Student: The target is UPF0235 protein AFULGI_00023410 from Archaeoglobus: MAKVEDAVREAKDGALISVHVSPGSKEVSFSYDEWRRAVEVRIRSPAKEGKANRELLGIFRQIFGEVELVSGEKSRSKVLKVKGSKEEAVEKLRGLIEGR

The starting design is an antibody Fv: VH: EVQLVQSGAEVKKPGESLKISCKGSGYRSRLYLIGWVRQMPGKGLEWMGDILIINSITYYSEKFKVQVTISADKSISTAYLQWSSLKASDTAMYYCARVESFATMPYAYWGQGTLVTVSS VL: DIVMTQTPLSLSVTPGQPASISCRSSQSVEDSYGVSVLHWYLQKPGQSPQLLIYEASDRFEGVPDRFSGSGSGTDFTLKISRVEAEDVGVYYCMQYLGLTYTFGQGTKVEIK

The two are predicted to dock like this:
């Protein structure tokens, strides 16, 4: 819906997604953080440099095919670039957030 | 405890259709990846493709993308492998497998296999 | 696709002796963090494959320490320090990079 759209920006060759990562979770899940205007992604990997990023990128690669970490290498707040339009990215993210 | 249970052995004739299944253990998170692996009699393992259960996004091996259809029913944590028209060369053991970690994608959990025999 | 080539394809080993299996990829299987996305499996006779080694060198839970993996880039090795009767089967390397998996041809290990 409109909230998820605020986390996604159109880019020249894809879409940019604002993500906030919560490591050390029991299961992988997606939700929307209205205050940060970011997709919150809970992942199982611990908050150890590299491990959380590899899991996050692996998940997004399965969803979007290609993914690039644009910013936030050492931060829980990240920007990911994916292939496709903003509209396509929002549709996929909405399905994950609403499907849980 | 994590288990993948596949449908039973099949004996088919050329030209027939077939859909085999792989059900994950328990009714839990649907964010996981199931792959399909073929093993022809006396031969090695061949990756066929995979599916992310929650949204049915699939990736196929180039060799298999026109030969089979991979699908899922997320409500019952089940992945499927389907042929519209079987050939004798489809005779093989078919395994499903589940990824342990999205970071490096190892297949840590395997189904028991489904033997498909296609002969006239 | 990345081609994975195993050598030897067959190996006969006296019990208690070491075994070494090579896996070569047609291109690097390292991810952007320098991790080799290369895994080893054993398929015992009549059984489903089982994971032995992930990320080139890390043993999966429950795998005996006589199994070790090494290598990086394009060249990888699985070693069994002392082969036991229960180690008989076909060993496969597998890579995952770029959304597709590729298995090596397999190495059959037998006791002579």
């Amino acid at each position: 819906m409109a909230k998820v759209e605020d986390a996604v920006r159109e880019a020249k060759d894809g879409a940019l997604i604002s993500v906030h990562v919560s490591p050390g979770s029991k299961e992988v899940s997606f939700s929307y953080d209205e205050w940060r205007r970011a997709v919150e992604v809970r992942i199982r990997s611990p908050a150890k440099e590299g491990k959380a990023n590899r899991e996050l990128l692996g998940i997004f690669r399965q969803i979007f095919g290609e993914v690039e970490l644009v910013s936030g290498e050492k931060s829980r707040s990240k920007v990911l670039k994916v292939k496709g339009s903003k509209e396509e990215a929002v549709e996929k993210l909405r399905g994950l957030i609403e499907g849980r | 405890e994590v288990q993948l249970v596949q449908s039973g052995a099949e004996v088919k004739k050329p030209g027939e259709s077939l859909k085999i299944s792989c059900k994950g253990s328990g009714y839990r998170s649907r964010l996981y990846l199931i792959g399909w692996v073929r093993q022809m009699p006396g031969k090695g393992l061949e990756w066929m493709g995979d599916i992310l259960i929650i949204n049915s996004i699939t990736y196929y091996s180039e060799k298999f993308k026109v030969q089979v259809t991979i699908s899922a029913d997320k409500s019952i944590s089940t992945a499927y492998l389907q042929w519209s028209s079987l050939k004798a060369s489809d005779t093989a053991m078919y395994y499903c497998a589940r990824v342990e970690s999205f970071a490096t994608m190892p297949y840590a959990y395997w189904g028991q296999g489904t033997l498909v025999t296609v002969s006239s | 696709d990345i081609v994975m080539t195993q050598t030897p394809l067959s190996l006969s080993v006296t019990p208690g002796q070491p075994a070494s299996i090579s896996c070569r990829s047609s291109q690097s299987v390292e991810d952007s963090y320098g991790v080799s996305v290369l895994h080893w499996y054993l398929q015992k006779p009549g059984q489903s494959p089982q994971l032995l080694i992930y990320e080139a060198s890390d043993r999966f839970e429950g795998v005996p320490d006589r199994f070790s993996g090494s290598g990086s880039g394009t060249d990888f090795t699985l070693k069994i320090s002392r082969v036991e009767a229960e180690d008989v089967g076909v060993y496969y390397c597998m890579q995952y990079l770029g959304l597709t998996y590729t298995f090596g041809q397999g190495t059959k290990v037998e006791i002579k």

How does it sit on the target?

Tutor: All structures and outcomes here come from computation, not experiment. Numbering is sequential along each chain, and residues without a heavy-chain or light-chain label are the target's.

The antibody centres on a helix carrying Arg54 and Gln62. Light-chain Glu55 forms a salt bridge with Arg54, while light-chain Tyr33 and heavy-chain Ala103 lie against it. Heavy-chain Tyr59, Phe102 and Met105 gather around Gln62, along with light-chain Tyr96 and Leu99. Further out, heavy-chain Leu31 meets the target's Val28 and Phe30, and heavy-chain Ile54 reaches its Leu96 and Gly99.

Student: In the first trial, is heavy-chain Y59S + light-chain Y96N predicted to hold onto the target as well as before?

Tutor: No, far less well. Heavy-chain Tyr59 hydrogen-bonds to the backbone of Arg61 and Gln62, and light-chain Tyr96 to Gln62. The shorter replacements probably cannot reach, but the variant has no reliable modelled position, and neither change can be blamed alone. The starting design remains the template, the one we build on.

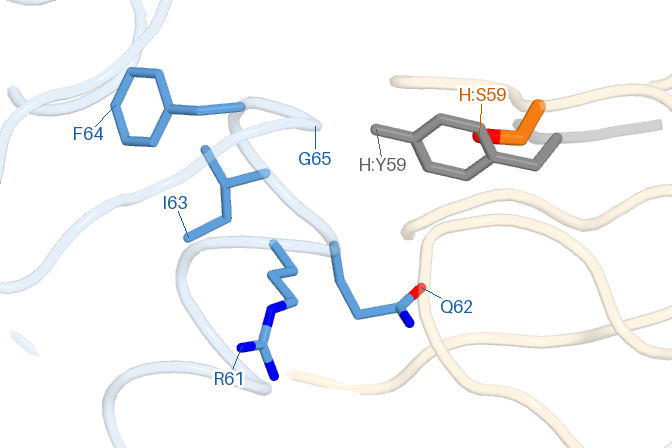
Heavy-chain Y59S near target Arg61 and Gln62, with the old side chain gray, the new one orange and target residues blue. In every panel, a dashed line is a polar contact in that particular model; the text counts only contacts that most of the models share.

Student: Is light-chain Y33A expected to bind worse?

Tutor: Yes, far worse. The tyrosine rests on Gly50, Asn53 and Arg54 and hydrogen-bonds to Asn53 and Glu73. Alanine has neither ring nor hydroxyl, which may be why no convincing complex emerges.

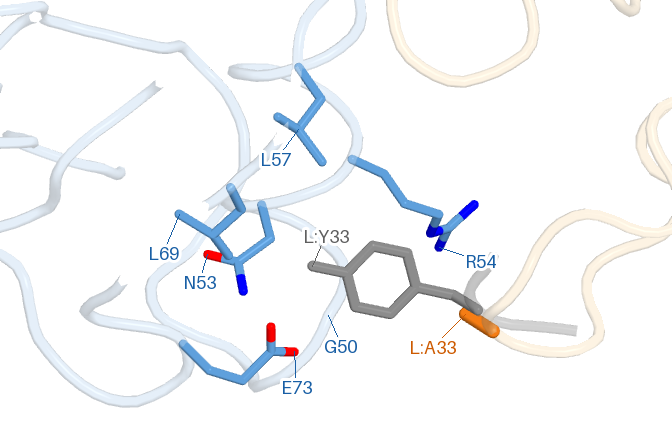
Light-chain Y33A, laid onto the earlier pose, near target Asn53, Arg54 and Glu73.

Student: Is heavy-chain S101E + light-chain L99Q predicted to be the better binder?

Tutor: No, predicted much worse. Heavy-chain Ser101 has no lasting contact, whereas light-chain Leu99 lies against Arg61, Gln62 and Gly65. Either the added charge or the lost hydrophobic surface could matter, and the variant's placement is too uncertain to say more.

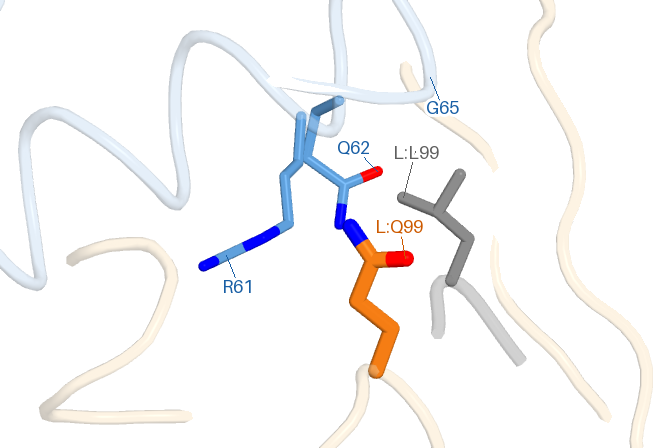
Light-chain L99Q beside target Arg61, Gln62 and Gly65.

Student: Would heavy-chain T104P be preferred over the template?

Tutor: No, the template is predicted to bind far better. The threonine only grazes Arg54, yet with proline the antibody finds no dependable pose. Proline restricts the backbone, so it may distort CDR-H3.

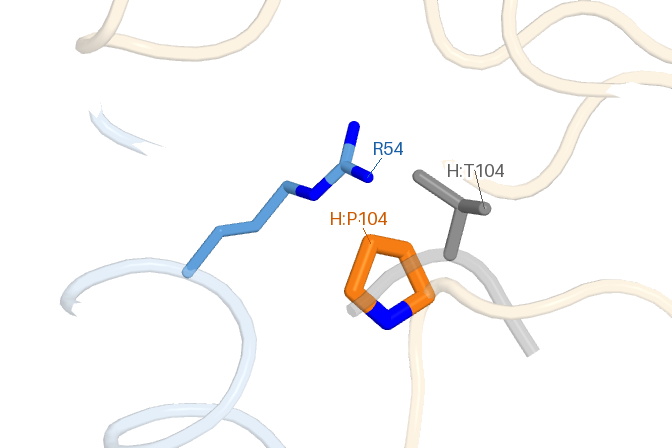
Heavy-chain T104P near target Arg54.

Student: Is predicted binding better after heavy-chain S101Y + F102H, or not?

Tutor: Not better, much worse. Heavy-chain Phe102 covers Gly58, Ile59 and Gln62, where glycine leaves room for a flat ring against the helix. The more polar histidine may suit that patch poorly, but a bulky tyrosine arrives with it, and the resulting structure is uncertain.

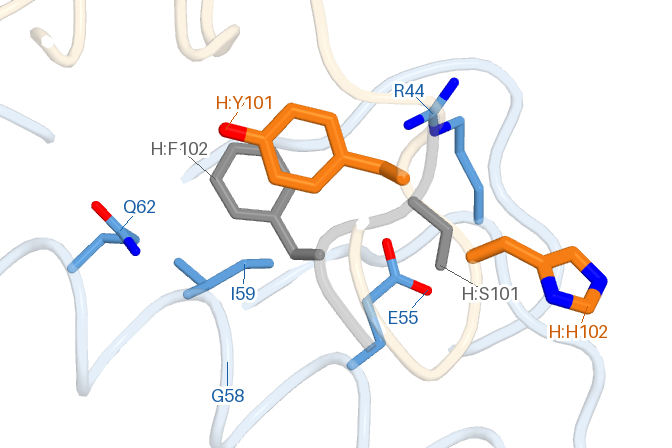
Heavy-chain S101Y + F102H, laid onto the earlier pose, near target Arg44, Gly58, Ile59 and Gln62.

Student: Does heavy-chain T104A still hold on as well in the predictions?

Tutor: Yes, and even better. Alanine, like threonine, only brushes Arg54. The gains lie elsewhere: heavy-chain Arg30 hydrogen-bonds to the Gly99 backbone, and light-chain Asp31 meets Arg54. Perhaps a small residue without proline's constraint lets the loops settle. This variant becomes the template.

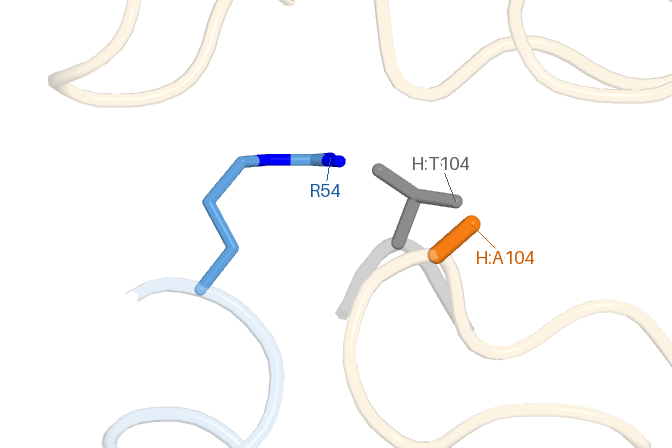
Heavy-chain T104A near target Arg54.

Student: Is heavy-chain N55L going to bind worse?

Tutor: No, it is predicted to bind better. Asparagine hardly reaches Ile63, while leucine nestles against Lys92, Gly95 and Leu96, whose nonpolar surfaces plausibly suit it. Light-chain Tyr33 gains contact with Leu57 but loses its hydrogen bonds, and heavy-chain Leu31 leaves Phe30. The new packing apparently outweighs these losses, and the change joins the template.

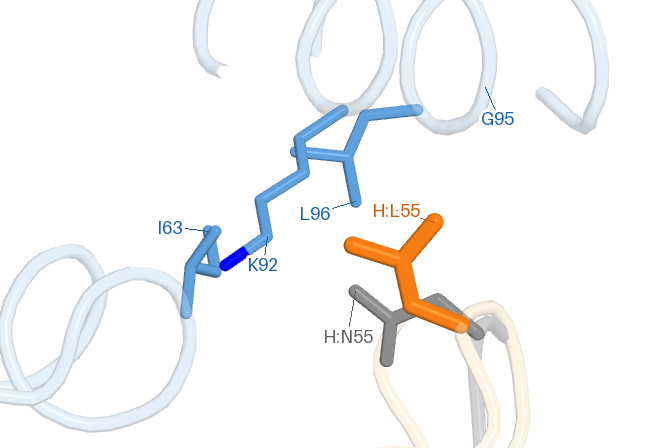
Heavy-chain N55L with target Ile63, Lys92, Gly95 and Leu96.

Student: Is heavy-chain Y59M predicted to be the better binder?

Tutor: No, predicted far worse. Tyrosine lies on Gln62 and bonds to its backbone, whereas methionine keeps no stable contact. Heavy-chain Met105 also leaves Gln62, and heavy-chain Ala103 stops packing against Arg54. A flexible, hydrophobic side chain seems no substitute for a ring bearing a hydroxyl.

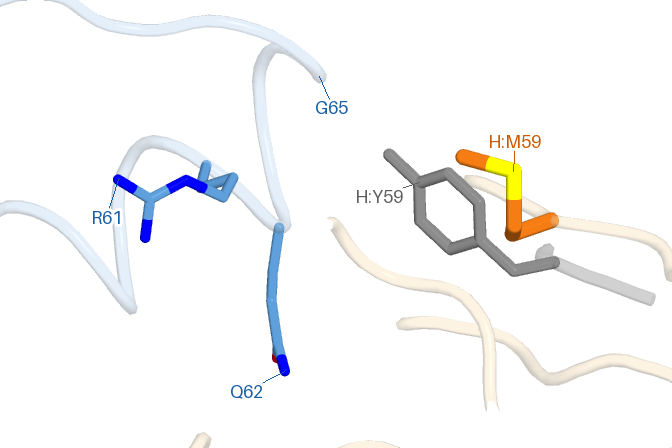
Heavy-chain Y59M near target Arg61, Gln62 and Gly65.

Student: Would heavy-chain L55I + light-chain Y33N be preferred for engaging the target?

Tutor: No, the template's computed binding is much better. The isoleucine keeps Gly95 and Leu96 but loses Lys92. The asparagine keeps Leu57 and trades Asn53 and Arg54 for hydrogen bonds to the backbone of Val67 and Leu69. The whole antibody shifts, giving up some heavy-chain packing at Ile63 and Leu96. New polar contacts do not seem to compensate, though the two changes cannot be separated.

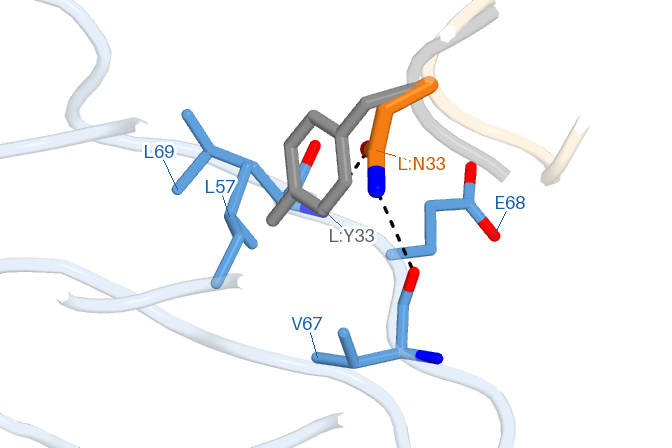
Light-chain Y33N near target Leu57, Val67 and Leu69, with the old binder laid onto the new pose.

Student: Is modelled binding better after light-chain Y33V, or not?

Tutor: No, it's far worse. Valine still touches Arg54 and Leu57 but misses Asn53, and heavy-chain Ile54 comes off Leu96. This site appears to need tyrosine's reach as well as nonpolar contact.

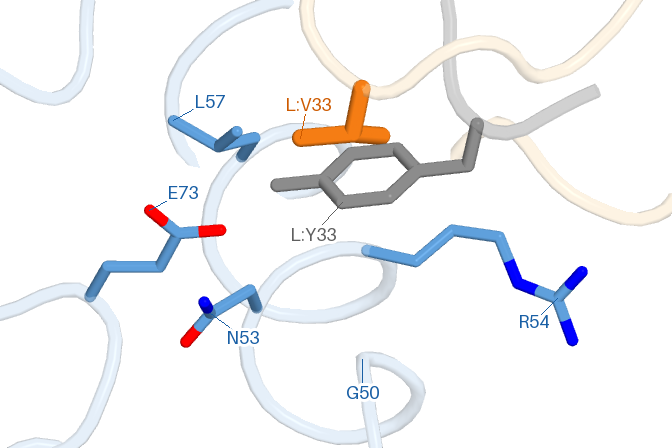
Light-chain Y33V beside target Asn53, Arg54 and Leu57.

Student: Is heavy-chain A103P expected to hold on as well as before?

Tutor: No, less well. Alanine fits against the target's Arg54 and Glu55, and its backbone hydrogen-bonds to Arg54. Proline merely skims that glutamate, and heavy-chain Ile57 loses Ile63. The rigid ring probably prevents the loop's close approach to the helix.

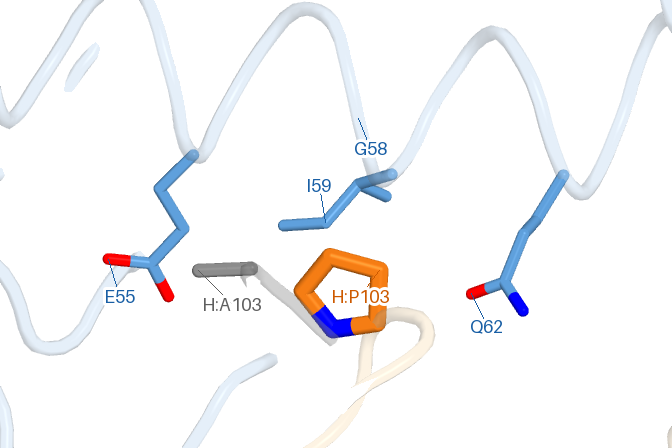
Heavy-chain A103P near target Glu55 and Gly58, with the old binder laid onto the new pose.

Student: Is light-chain Y33P + L99V going to bind worse?

Tutor: Yes, far worse by prediction. Proline touches Gly50 and Arg54 but lacks tyrosine's contacts with Asn53 and Leu57, while valine keeps Arg61 and loses Gln62. Salt bridges appear between Lys51 and light-chain Glu55 and Asp58, but they seem unable to repay the packing this pair gives up.

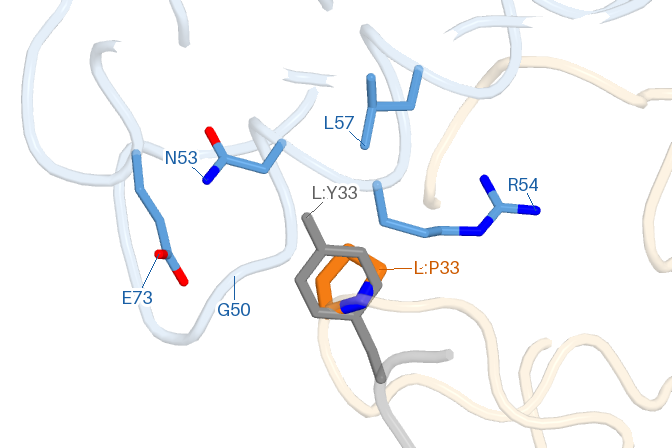
Light-chain Y33P beside target Gly50, Asn53, Arg54 and Leu57.

Student: Is heavy-chain Y27F predicted to be the better binder?

Tutor: No, predicted worse. Removing the hydroxyl ends a faint contact with Glu27. Heavy-chain Ala103 and Met105 also lose their packing against the target's Arg54 and Gln62 respectively, though the local contacts don't explain why.

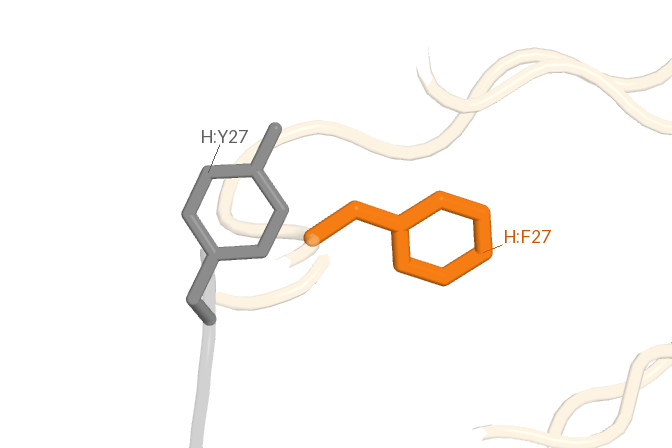
Heavy-chain Y27F, with the old binder laid onto the new pose and no target residue close enough to draw.

Student: Would heavy-chain Y59Q be preferred over the template?

Tutor: No, the template is expected to bind far better. Glutamine can form hydrogen bonds, but here it scarcely reaches Gln62 and misses the backbone bond. Packing at the target's Arg54, Glu55 and Leu96 also thins. Together with methionine's result, this suggests that the rigid ring both packs and positions the hydroxyl.

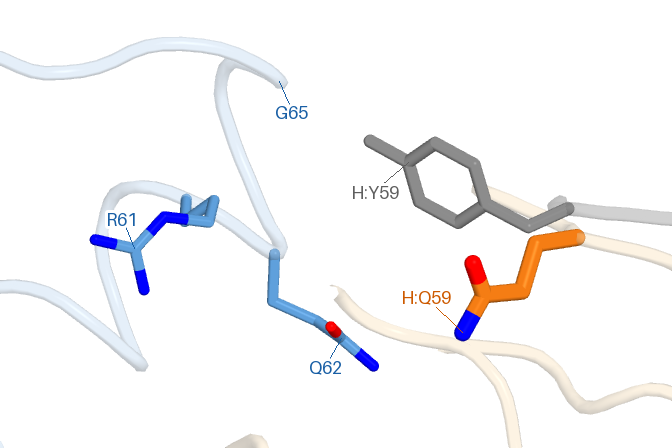
Heavy-chain Y59Q near target Arg61, Gln62 and Gly65.

Student: Is computed binding better after light-chain E55Q, or not?

Tutor: It's much worse. Glutamine is similar in size but neutral, so the salt bridge to Arg54 gives way to glancing contacts with Lys51 and Arg54. Heavy-chain Ala103 loses its packing there too. The negative charge is probably what matters.

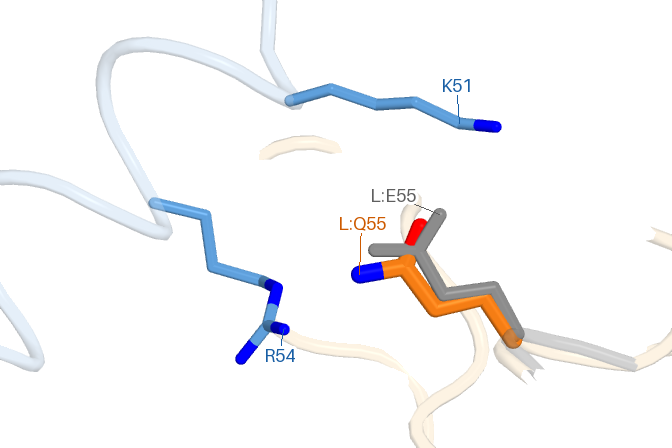
Light-chain E55Q near target Lys51 and Arg54, with the old binder laid onto the new pose.

Student: Does heavy-chain R28Q still hold on as well in the predictions?

Tutor: No, far less well. Glutamine actually lies against Glu27, which arginine only brushes, and heavy-chain Leu31 regains Phe30. However, heavy-chain Ile54 loses Leu96, and heavy-chain Ala103 loses its helix packing. The local gain may come at the expense of the wider fit, for reasons that are unclear.

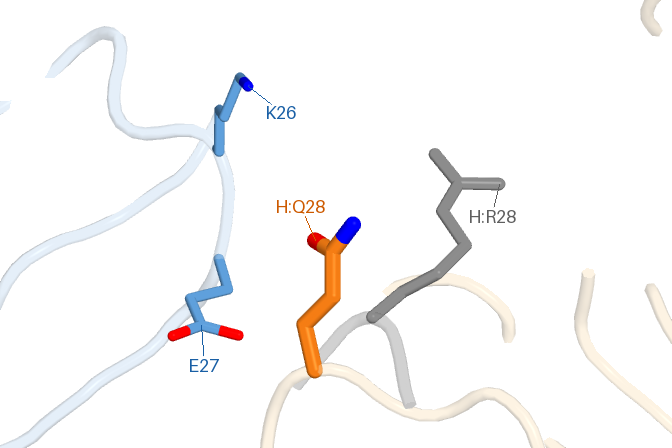
Heavy-chain R28Q near target Lys26 and Glu27, with the old binder laid onto the new pose.

Student: Is heavy-chain L31I + T58V expected to bind worse?

Tutor: No, better. Where leucine touches only Val28, isoleucine spans Val28, Ser29, Phe30 and Leu96. The valine, like the threonine it replaces, has no persistent target contact. Heavy-chain Leu52 also gains Ile63, and light-chain Tyr33 recovers its bond to Glu73. Isoleucine's branching may fit this patch better, but valine could help indirectly, so the credit belongs to the pair. Both are kept.

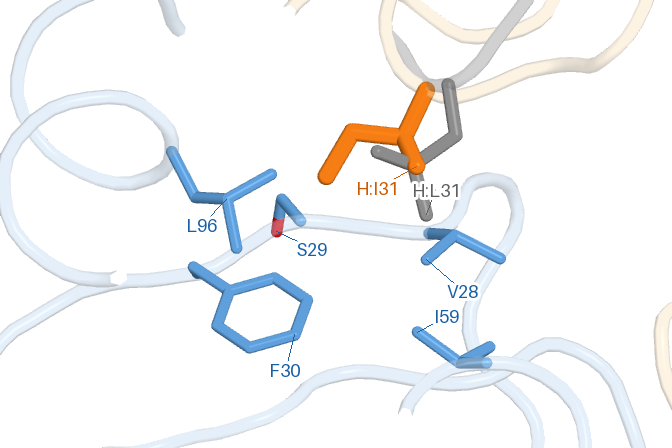
Heavy-chain L31I with target Val28, Ser29, Phe30 and Leu96.

Student: Which design is best overall?

Tutor: The one carrying heavy-chain L31I + N55L + T58V + T104A. It is predicted to bind far better than the start, with a confidently modelled interface.

Its sequence is: VH: EVQLVQSGAEVKKPGESLKISCKGSGYRSRIYLIGWVRQMPGKGLEWMGDILIILSIVYYSEKFKVQVTISADKSISTAYLQWSSLKASDTAMYYCARVESFAAMPYAYWGQGTLVTVSS VL: DIVMTQTPLSLSVTPGQPASISCRSSQSVEDSYGVSVLHWYLQKPGQSPQLLIYEASDRFEGVPDRFSGSGSGTDFTLKISRVEAEDVGVYYCMQYLGLTYTFGQGTKVEIK

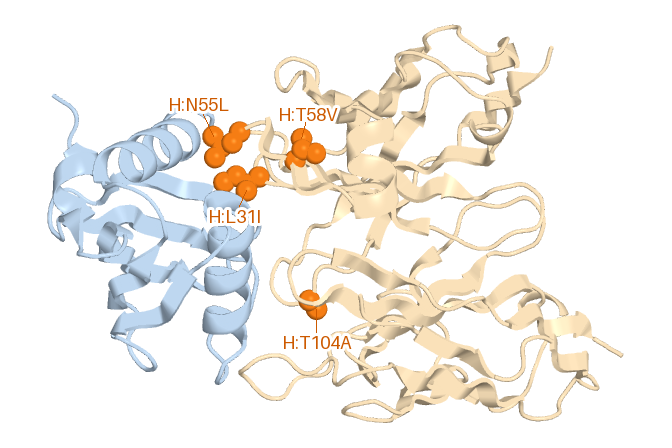
The final complex, with the target pale blue, the binder pale orange and side chains that differ from the start as orange spheres.

Student: So what does this target want from a binder?

Tutor: The predictions favor preserving the grip on its central helix. Around Arg54, that means a negative charge at light-chain 55, tyrosine at light-chain 33 and a compact alanine at heavy-chain 103. Around Gln62, it means tyrosine at heavy-chain 59, bonding to the target's backbone. Heavy-chain Phe102 and light-chain Tyr96 and Leu99 also look worth keeping, although they are only changed alongside other residues.

At the edge, the predictions favor hydrophobic side chains reaching toward Leu96: leucine at heavy-chain 55, and isoleucine at heavy-chain 31 paired with valine at 58. They also prefer alanine at heavy-chain 104.

They disfavor proline at heavy-chain 103 or 104, replacing the contact tyrosines with smaller side chains, and neutralizing the salt bridge to Arg54. Even heavy-chain Tyr27 and Arg28, which hardly meet the target, seem best retained, since the changes tried there loosen the modelled packing on the central helix.